Researcher: The target is an SCP2 domain-containing protein from a Candidatus Lokiarchaeota archaeon.

Target sequence: MDKKEFQVKMLFYLMLKSLDEIVKVDEELQEEMEDFKAKIQWKIGNFTGYQVFKDGKYSWVIDKEIEDPDVTMTIRDLDVAKDFFTGELDGTSAYMSGVLQIEGNLLLTMTYNSLAEYIIDYLKPLIEG

Starting minibinder: SEEDEEELEEAYEEVEDVLSRVIFKGEKPSEDDIETMRRFKRLAAKAGDKASKEVRNALDAVEELLALQ

Folding the sequences together gives this model.
């Protein structure tokens, strides 16, 4: 695994883990999660992982695929993945340009982007500086 | 034609705003938003295989949303 692959995997891990921690302290995120139900499979270069939202609860697994996901989100290019996870590339733009490929429930995936903004907002000082 | 390309480009910009609000922010489309999506669909269909990748991806999203209406 080269340096870029390592960096992207750590950003992917951070995306997956951060929601678990932010939900403990952010009441708005807690409220948004109450009605969100989704099984999201990610494929980032050669990496896999998934997220499960159910009954106001969030869980995740890295390096594994989930059976019967509602949506599968694929980013093949590691530079694109880096920009996506750091907030430099938003989900709508990524989808419309085709650098983010989506199989399954498209609306679910794009709705996920509003939750992902919490990750960017909380990590922004670390990313910028 | 040049006029058709300009019309499609305008419709794409308008529908991009709709898709961003409806999909990204989870808003329900208004009647005006639905008409914007329908106009875009007609113009994108007219362009057929000549439509850009961005236009075709937007069309897929528009078709999904219109099917829910």
């Amino acid at each position: 695994m080269d340096k870029k692959e390592f960096q992207v995997k750590m950003l992917f891990y951070l995306m997956l883990k951060s929601l678990d921690e932010i939900v403990k302290v952010d009441e708005e995120l807690q409220e948004e999660m109450e009605d969100f139900k989704a099984k999201i499979q990610w494929k980032i270069g050669n990496f896999t992982g998934y997220q499960v939202f159910k009954d106001g609860k969030y869980s995740w697994v890295i390096d594994k695929e989930i059976e019967d996901p509602d949506v599968t989100m694929t980013i093949r290019d590691l530079d694109v993945a880096k920009d996506f996870f750091t907030g430099e590339l938003d989900g709508t733009s990524a989808y419309m340009s085709g650098v983010l490929q989506i199989e399954g429930n498209l609306l679910l995936t794009m709705t996920y982007n509003s939750l992902a903004e919490y990750i960017i907002d909380y990590l922004k000082p670390l990313i910028e500086g | 034609s040049e006029e058709d390309e300009e019309e499609l480009e305008e419709a794409y910009e308008e529908v991009e705003d709709v898709l961003s609000r409806v999909i990204f922010k989870g808003e329900k489309p208004s009647e005006d938003d639905i008409e914007t999506m329908r106009r875009f669909k007609r113009l994108a269909a007219k362009a057929g295989d000549k439509a850009s990748k961005e236009v075709r991806n937007a069309l897929d999203a528009v078709e999904e949303l219109l099917a829910l209406q």

Modeller: All structures and binding outcomes discussed here are computed predictions, not measurements.

Researcher: What does F24Y do in the binder's loop?

Modeller: The starting design has no reliable placement on the target, so F24 has no assignable partners. The variant is predicted to bind worse and is dropped. Its placement is also uncertain, leaving the cost of the added hydroxyl unexplained.

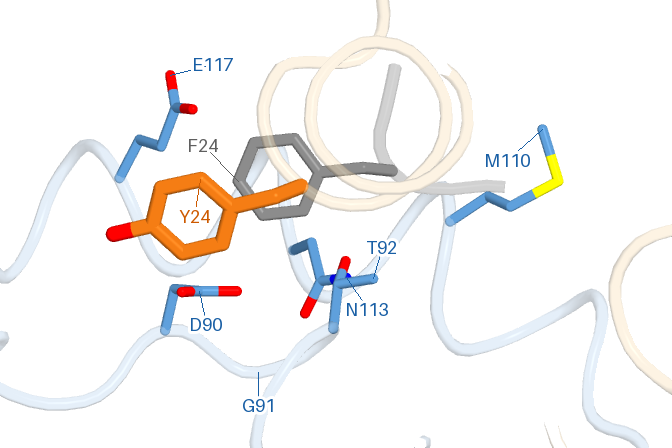
F24Y, with the old side chain gray, the new one orange, and target residues including G91, T92 and N113 blue. In every panel, a dashed line is a polar contact in that particular model; the text counts only contacts that most of the models share.

Researcher: And N57K, in helix 3?

Modeller: N57 likewise has no dependable contacts yet. Lysine is predicted to be neutral, and the binder still lacks a settled position, so the starting design stays.

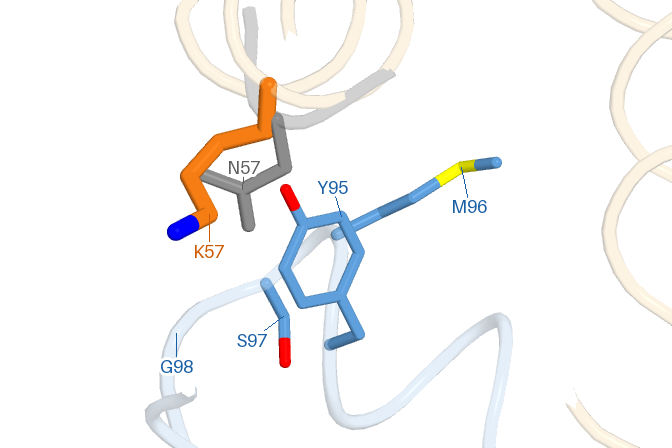
N57K beside target Y95, M96, S97 and G98.

Researcher: What about V22T, in helix 1?

Modeller: The partners of V22 are unknown too. This variant is predicted to bind better and becomes the current lead. The binder now has a credible placement, with T22 just grazing target M110. A polar group of similar size may suit this spot, but so faint a contact explains little.

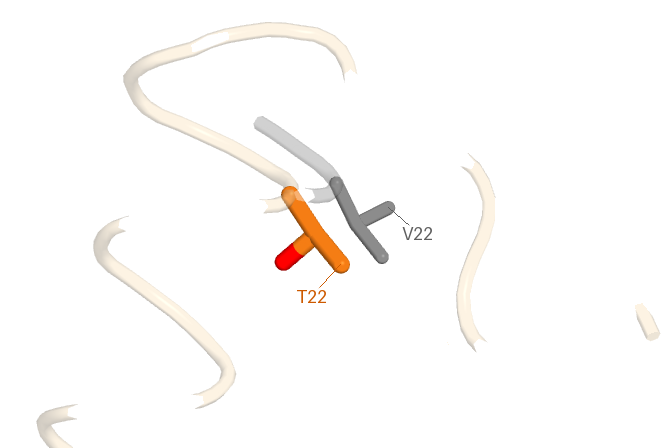
V22T, with no target residue near enough to be drawn.

Researcher: With T22 in place, how does N57D fare?

Modeller: N57 hydrogen-bonds to the backbone of target Y95 and M96 and rests against M96, while its own backbone bonds to Y95. Aspartate is predicted to be severely damaging and is discarded. The binder loses its defined position, plausibly because a carboxylate cannot donate hydrogen bonds to backbone carbonyls as an amide can.

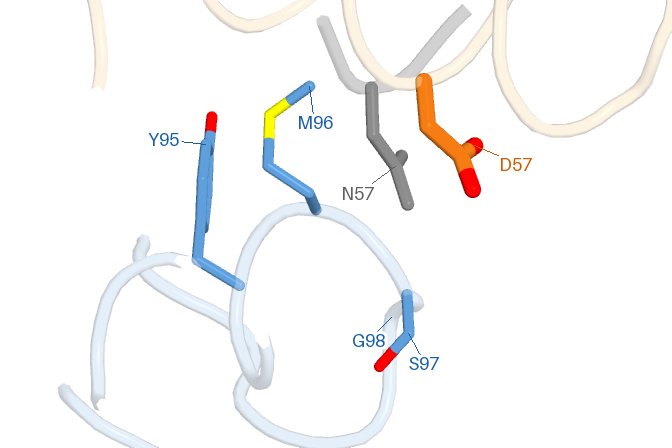
N57D near target Y95, M96, S97 and G98.

Researcher: D60K reverses a charge on helix 3. What follows?

Modeller: D60 only brushes target Y95. The substitution is predicted to be beneficial and is kept. K60 hydrogen-bonds to the backbone of target I102 and lies against target L106, while binder E64 gains a bond to the L106 backbone. Lysine's longer reach and its ability to donate hydrogen bonds probably help.

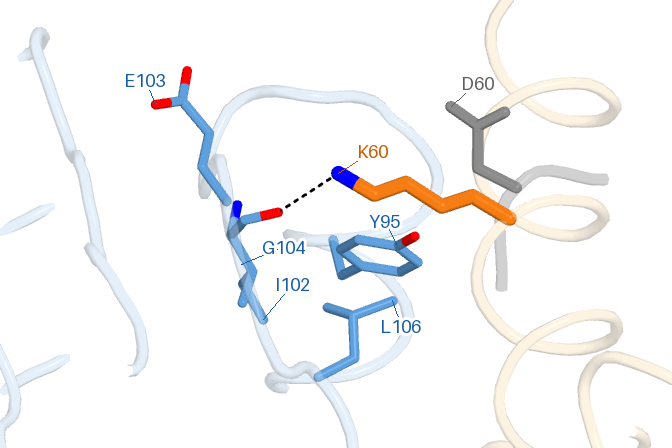
D60K with target Y95, I102 and L106.

Researcher: What happens with A58F, on the same helix?

Modeller: A58 sits against target M96. The variant is predicted to bind far worse, so alanine stays. No trustworthy arrangement emerges, which suggests that there is too little room here for an aromatic ring.

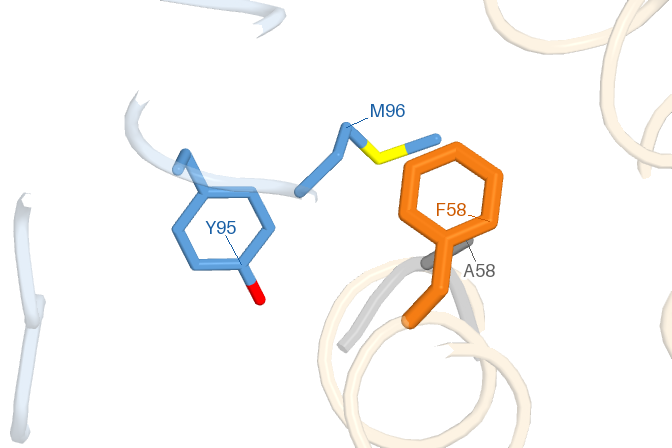
A58F overlaid on the earlier design's pose, beside target Y95 and M96.

Researcher: And E64Q, further along helix 3?

Modeller: E64 contacts target L106 and hydrogen-bonds to its backbone. Glutamine is predicted to be advantageous and joins the current lead. It bonds to the backbone of target G104 and L106 and nestles against L106 and L107. A neutral amide, both donor and acceptor, likely suits exposed backbone among leucines better than a charge does. The gain comes even though binder Y12, I23 and A61 lose contacts with target M96, M110 and Y95, respectively.

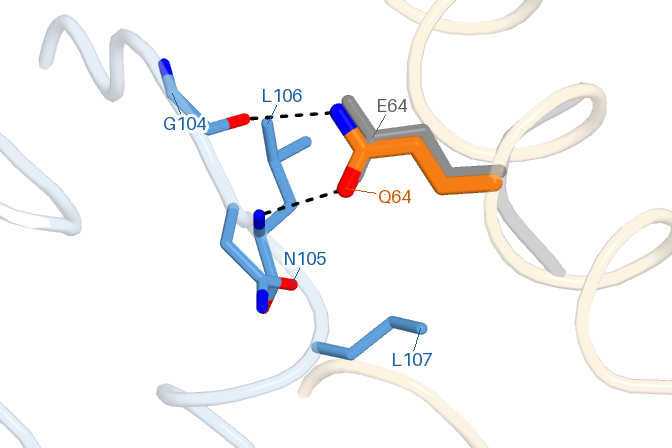
E64Q alongside target G104, N105, L106 and L107.

Researcher: How does L19Q/K53R/Q64R compare?

Modeller: L19, in helix 1, leans on target M96. In helix 3, K53 skims target M96, S97 and G98, and Q64 makes the backbone bonds just described. The combination is predicted to be strongly deleterious and is dropped. Its placement is unresolved. Losing a hydrophobic contact or the amide at 64 could be responsible, but the effects cannot be separated.

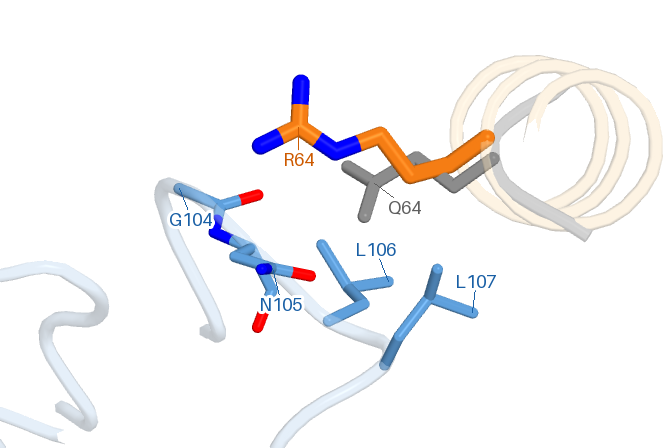
Q64R overlaid on the earlier design's pose, near target G104, L106 and L107.

Researcher: What does I23Q do in the loop?

Modeller: Here I23 hydrogen-bonds through its backbone to target T109. The variant is predicted to bind much worse, so isoleucine remains. Yet the Q23 backbone bonds to target N113 and the backbone of target M110, and binder Y12 regains target M96. These contacts don't explain the loss, though a polar side chain may be costly in such hydrophobic surroundings.

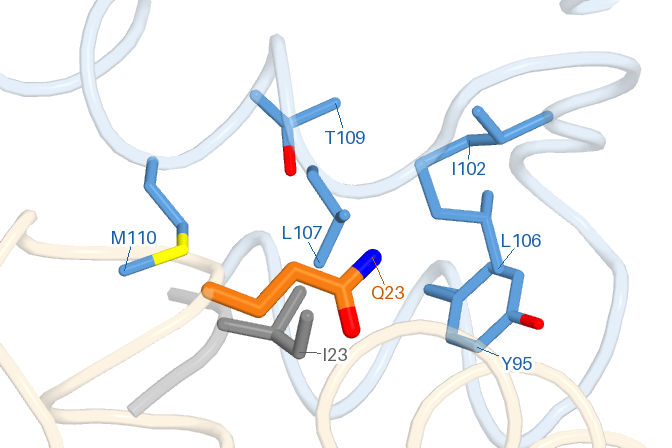
I23Q among target Y95, L106, T109 and M110.

Researcher: And F24S/N57Y/Q64V together?

Modeller: F24 lies against target G91, T92 and Y95, with its backbone bonded to target N113. N57 and Q64 both hydrogen-bond to target backbone. This set is predicted to be highly damaging and is rejected. The binder has no clear placement, perhaps because the loop's ring and both amides vanish at once, though no single substitution can be blamed.

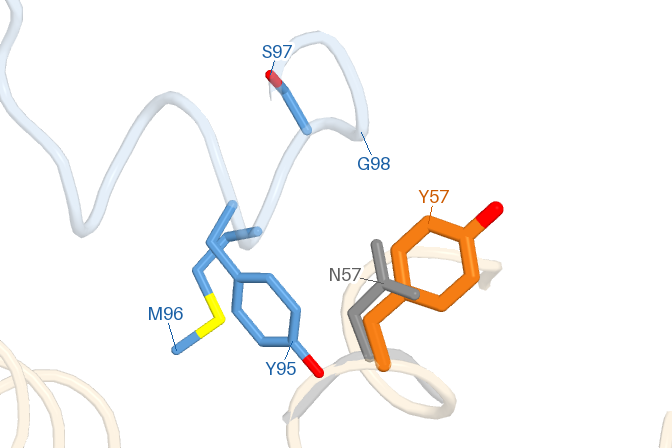
N57Y superimposed on the earlier design's pose, by target Y95 and M96.

Researcher: What about N57F/K60W/Q64I, all on helix 3?

Modeller: N57 and Q64 hold the same bonds, while K60 by now only grazes target Y95. The variant is predicted to bind far worse, and the current lead stands. No reliable complex forms in the model. Hydrophobic side chains apparently cannot make up for the amides' hydrogen bonds, although the tryptophan may also interfere.

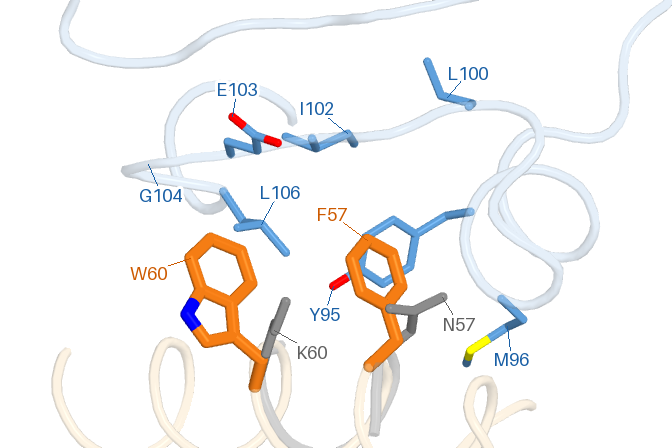
N57F/K60W superimposed on the earlier design's pose, near target Y95, M96, I102 and L106.

Researcher: How does S20N fare, in helix 1?

Modeller: S20 rests on target T92. Asparagine is predicted to be very deleterious and is not kept. The binder's position becomes uncertain, so there are no new contacts to show why such a modest change costs so much.

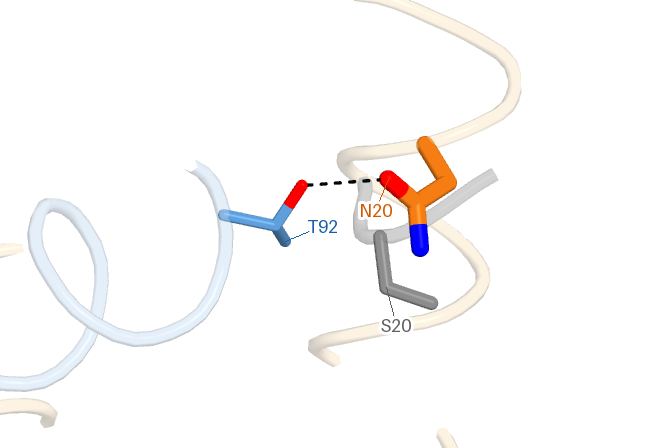
S20N next to target T92.

Researcher: What comes of E31K/K53L?

Modeller: E31, in helix 2, has no lasting contact with the target, and K53 lightly touches target M96, S97 and G98. The pair is predicted to be beneficial, and both are carried forward. K31 remains off the interface and L53 skims the same residues, so the contacts don't account for the gain or reveal which substitution matters.

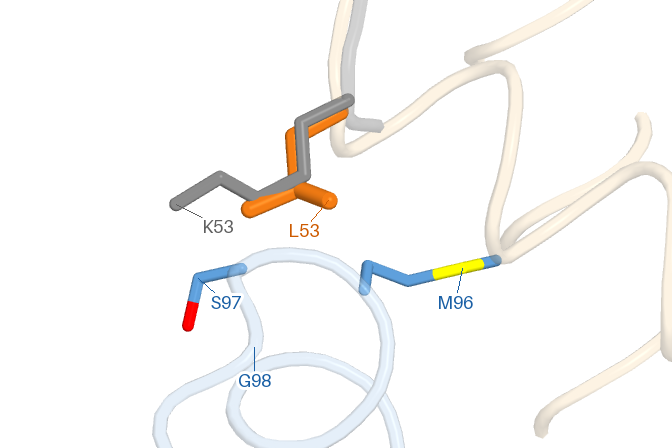
K53L by target M96, S97 and G98.

Researcher: And E54M/L68F, in helix 3?

Modeller: E54 lies against target M96, and L68 against target L107. The pair is predicted to be tolerated, with no clear gain, so the current lead is unchanged. M54 and F68 keep the same partners, which suggests some freedom in how these surfaces are covered.

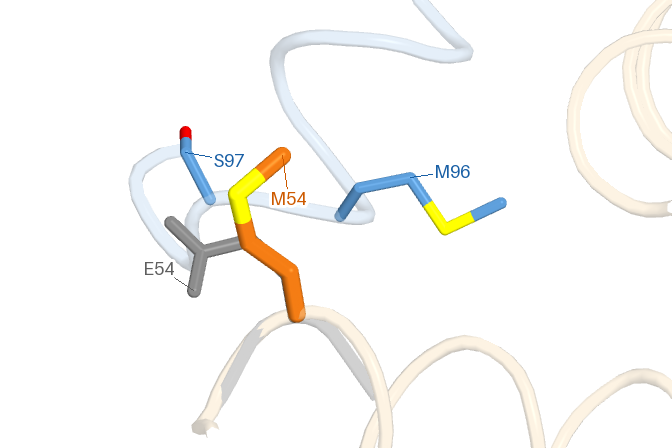
E54M beside target M96 and S97.

Researcher: What does L19W/T22E/A58M do?

Modeller: L19 and A58 both contact target M96, while T22 brushes target M110. The variant is predicted to bind much worse and is set aside. W19 moves to target L107 and M110, E22 has no stable partner, and M58 stays on M96. Binder S20 loses target T92, and binder F24 trades target G91 for M110. Extra bulk around M96 may shift the binder, though the new charge could contribute.

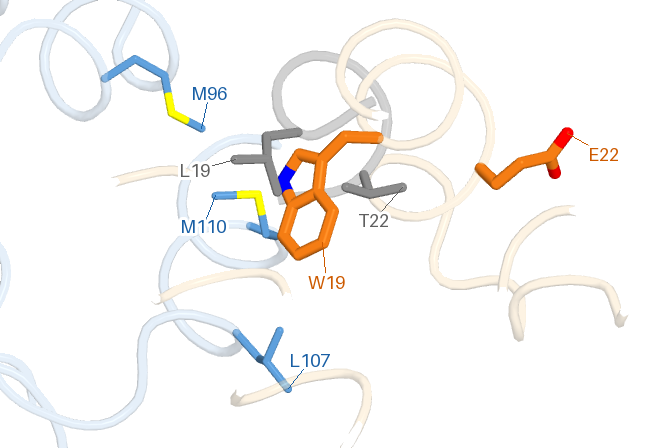
L19W/T22E with target M96, L107 and M110.

Researcher: How about I23L/S30T/R38K?

Modeller: In the current lead, I23 sits against target T109 and M110 and shares a backbone-to-backbone hydrogen bond with M110. Neither S30, in a loop, nor R38, in helix 2, steadily touches the target. The set is predicted to be advantageous and is adopted. L23 now meets target Y95, while T30 and K38 stay clear. Binder F24 leaves Y95 and gains side-chain packing with target L100 and N113, and binder S20 loses its hold on target T92. A reseated loop is a plausible cause, but no variant isolates I23L.

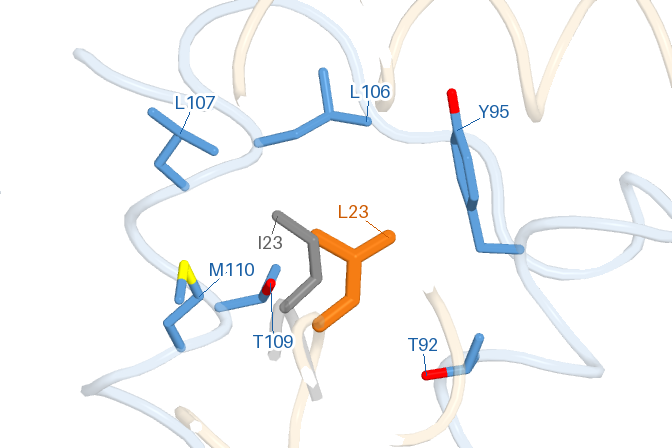
I23L amid target T92, Y95, T109 and M110.

Researcher: And Y12R/S20D/E54K?

Modeller: Y12, in helix 1, and E54 both rest on target M96, and S20 now only grazes target T92. The combination is predicted to be neutral and is not adopted. R12 and K54 still contact M96. D20 meets and hydrogen-bonds to T92, but lies near the like charge of target D90. Binder L23 gains target L106, and binder F24 and A61 gain target Y95, while F24 loses packing with target L100, T109 and N113. The gains and losses may cancel.

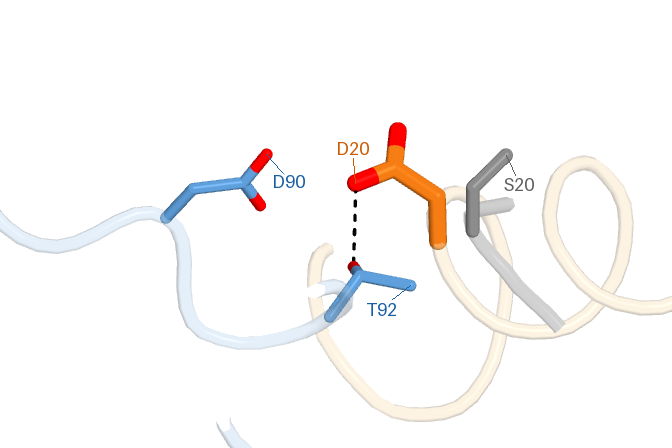
S20D near target D90 and T92.

Researcher: Which design is best overall?

Modeller: The one carrying V22T/I23L/S30T/E31K/R38K/K53L/D60K/E64Q. It is predicted to bind far better than the start, with a confidently modelled interface.

Final sequence: SEEDEEELEEAYEEVEDVLSRTLFKGEKPTKDDIETMKRFKRLAAKAGDKASLEVRNALKAVEQLLALQ

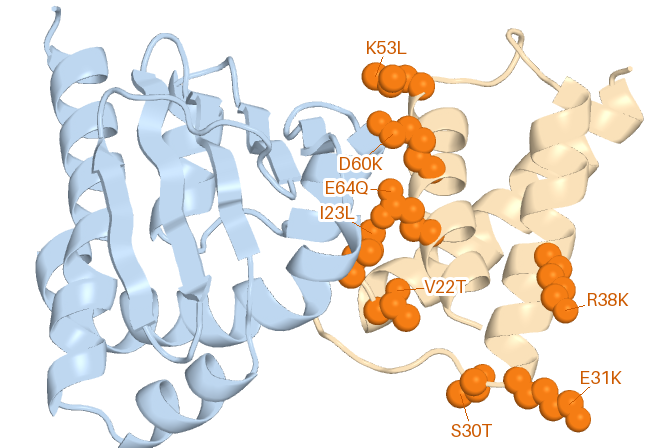
The final complex, with the target pale blue, the binder pale orange, and side chains that differ from the start as orange spheres.

Researcher: What does this target want from a binder?

Modeller: The predictions favor neutral amides that can hydrogen-bond to exposed target backbone: binder N57 at target Y95 and M96, and binder Q64 at target G104 and L106. Each does better than its acidic counterpart. Every variant that replaces N57 in a well-placed binder is predicted to bind far worse, and N57K looks neutral only in a design with no settled position.

They also favor hydrophobic packing around those bonds. Binder F24 fills a pocket lined by target M73, F84, G91, T92, L100, I102, T109 and N113, with neighboring binder L23 on target Y95. Binder Y12, E16, L19 and E54 surround target M96. Binder L65 and L68 cover target L107, and L65 also reaches target M110. Positions 12, 54 and 68 appear to accept other long or bulky side chains. Threonine is favored over valine at 22 and lysine over aspartate at 60, although neither is a main contact in the final complex.

The predictions disfavor phenylalanine in place of the small A58, glutamine at 23 and asparagine at 20, even though aspartate at 20 is tolerated in combination. Two cautions are weaker: tyrosine at 24 is seen only without a reliable placement, and replacements of L19 fare badly only alongside other substitutions.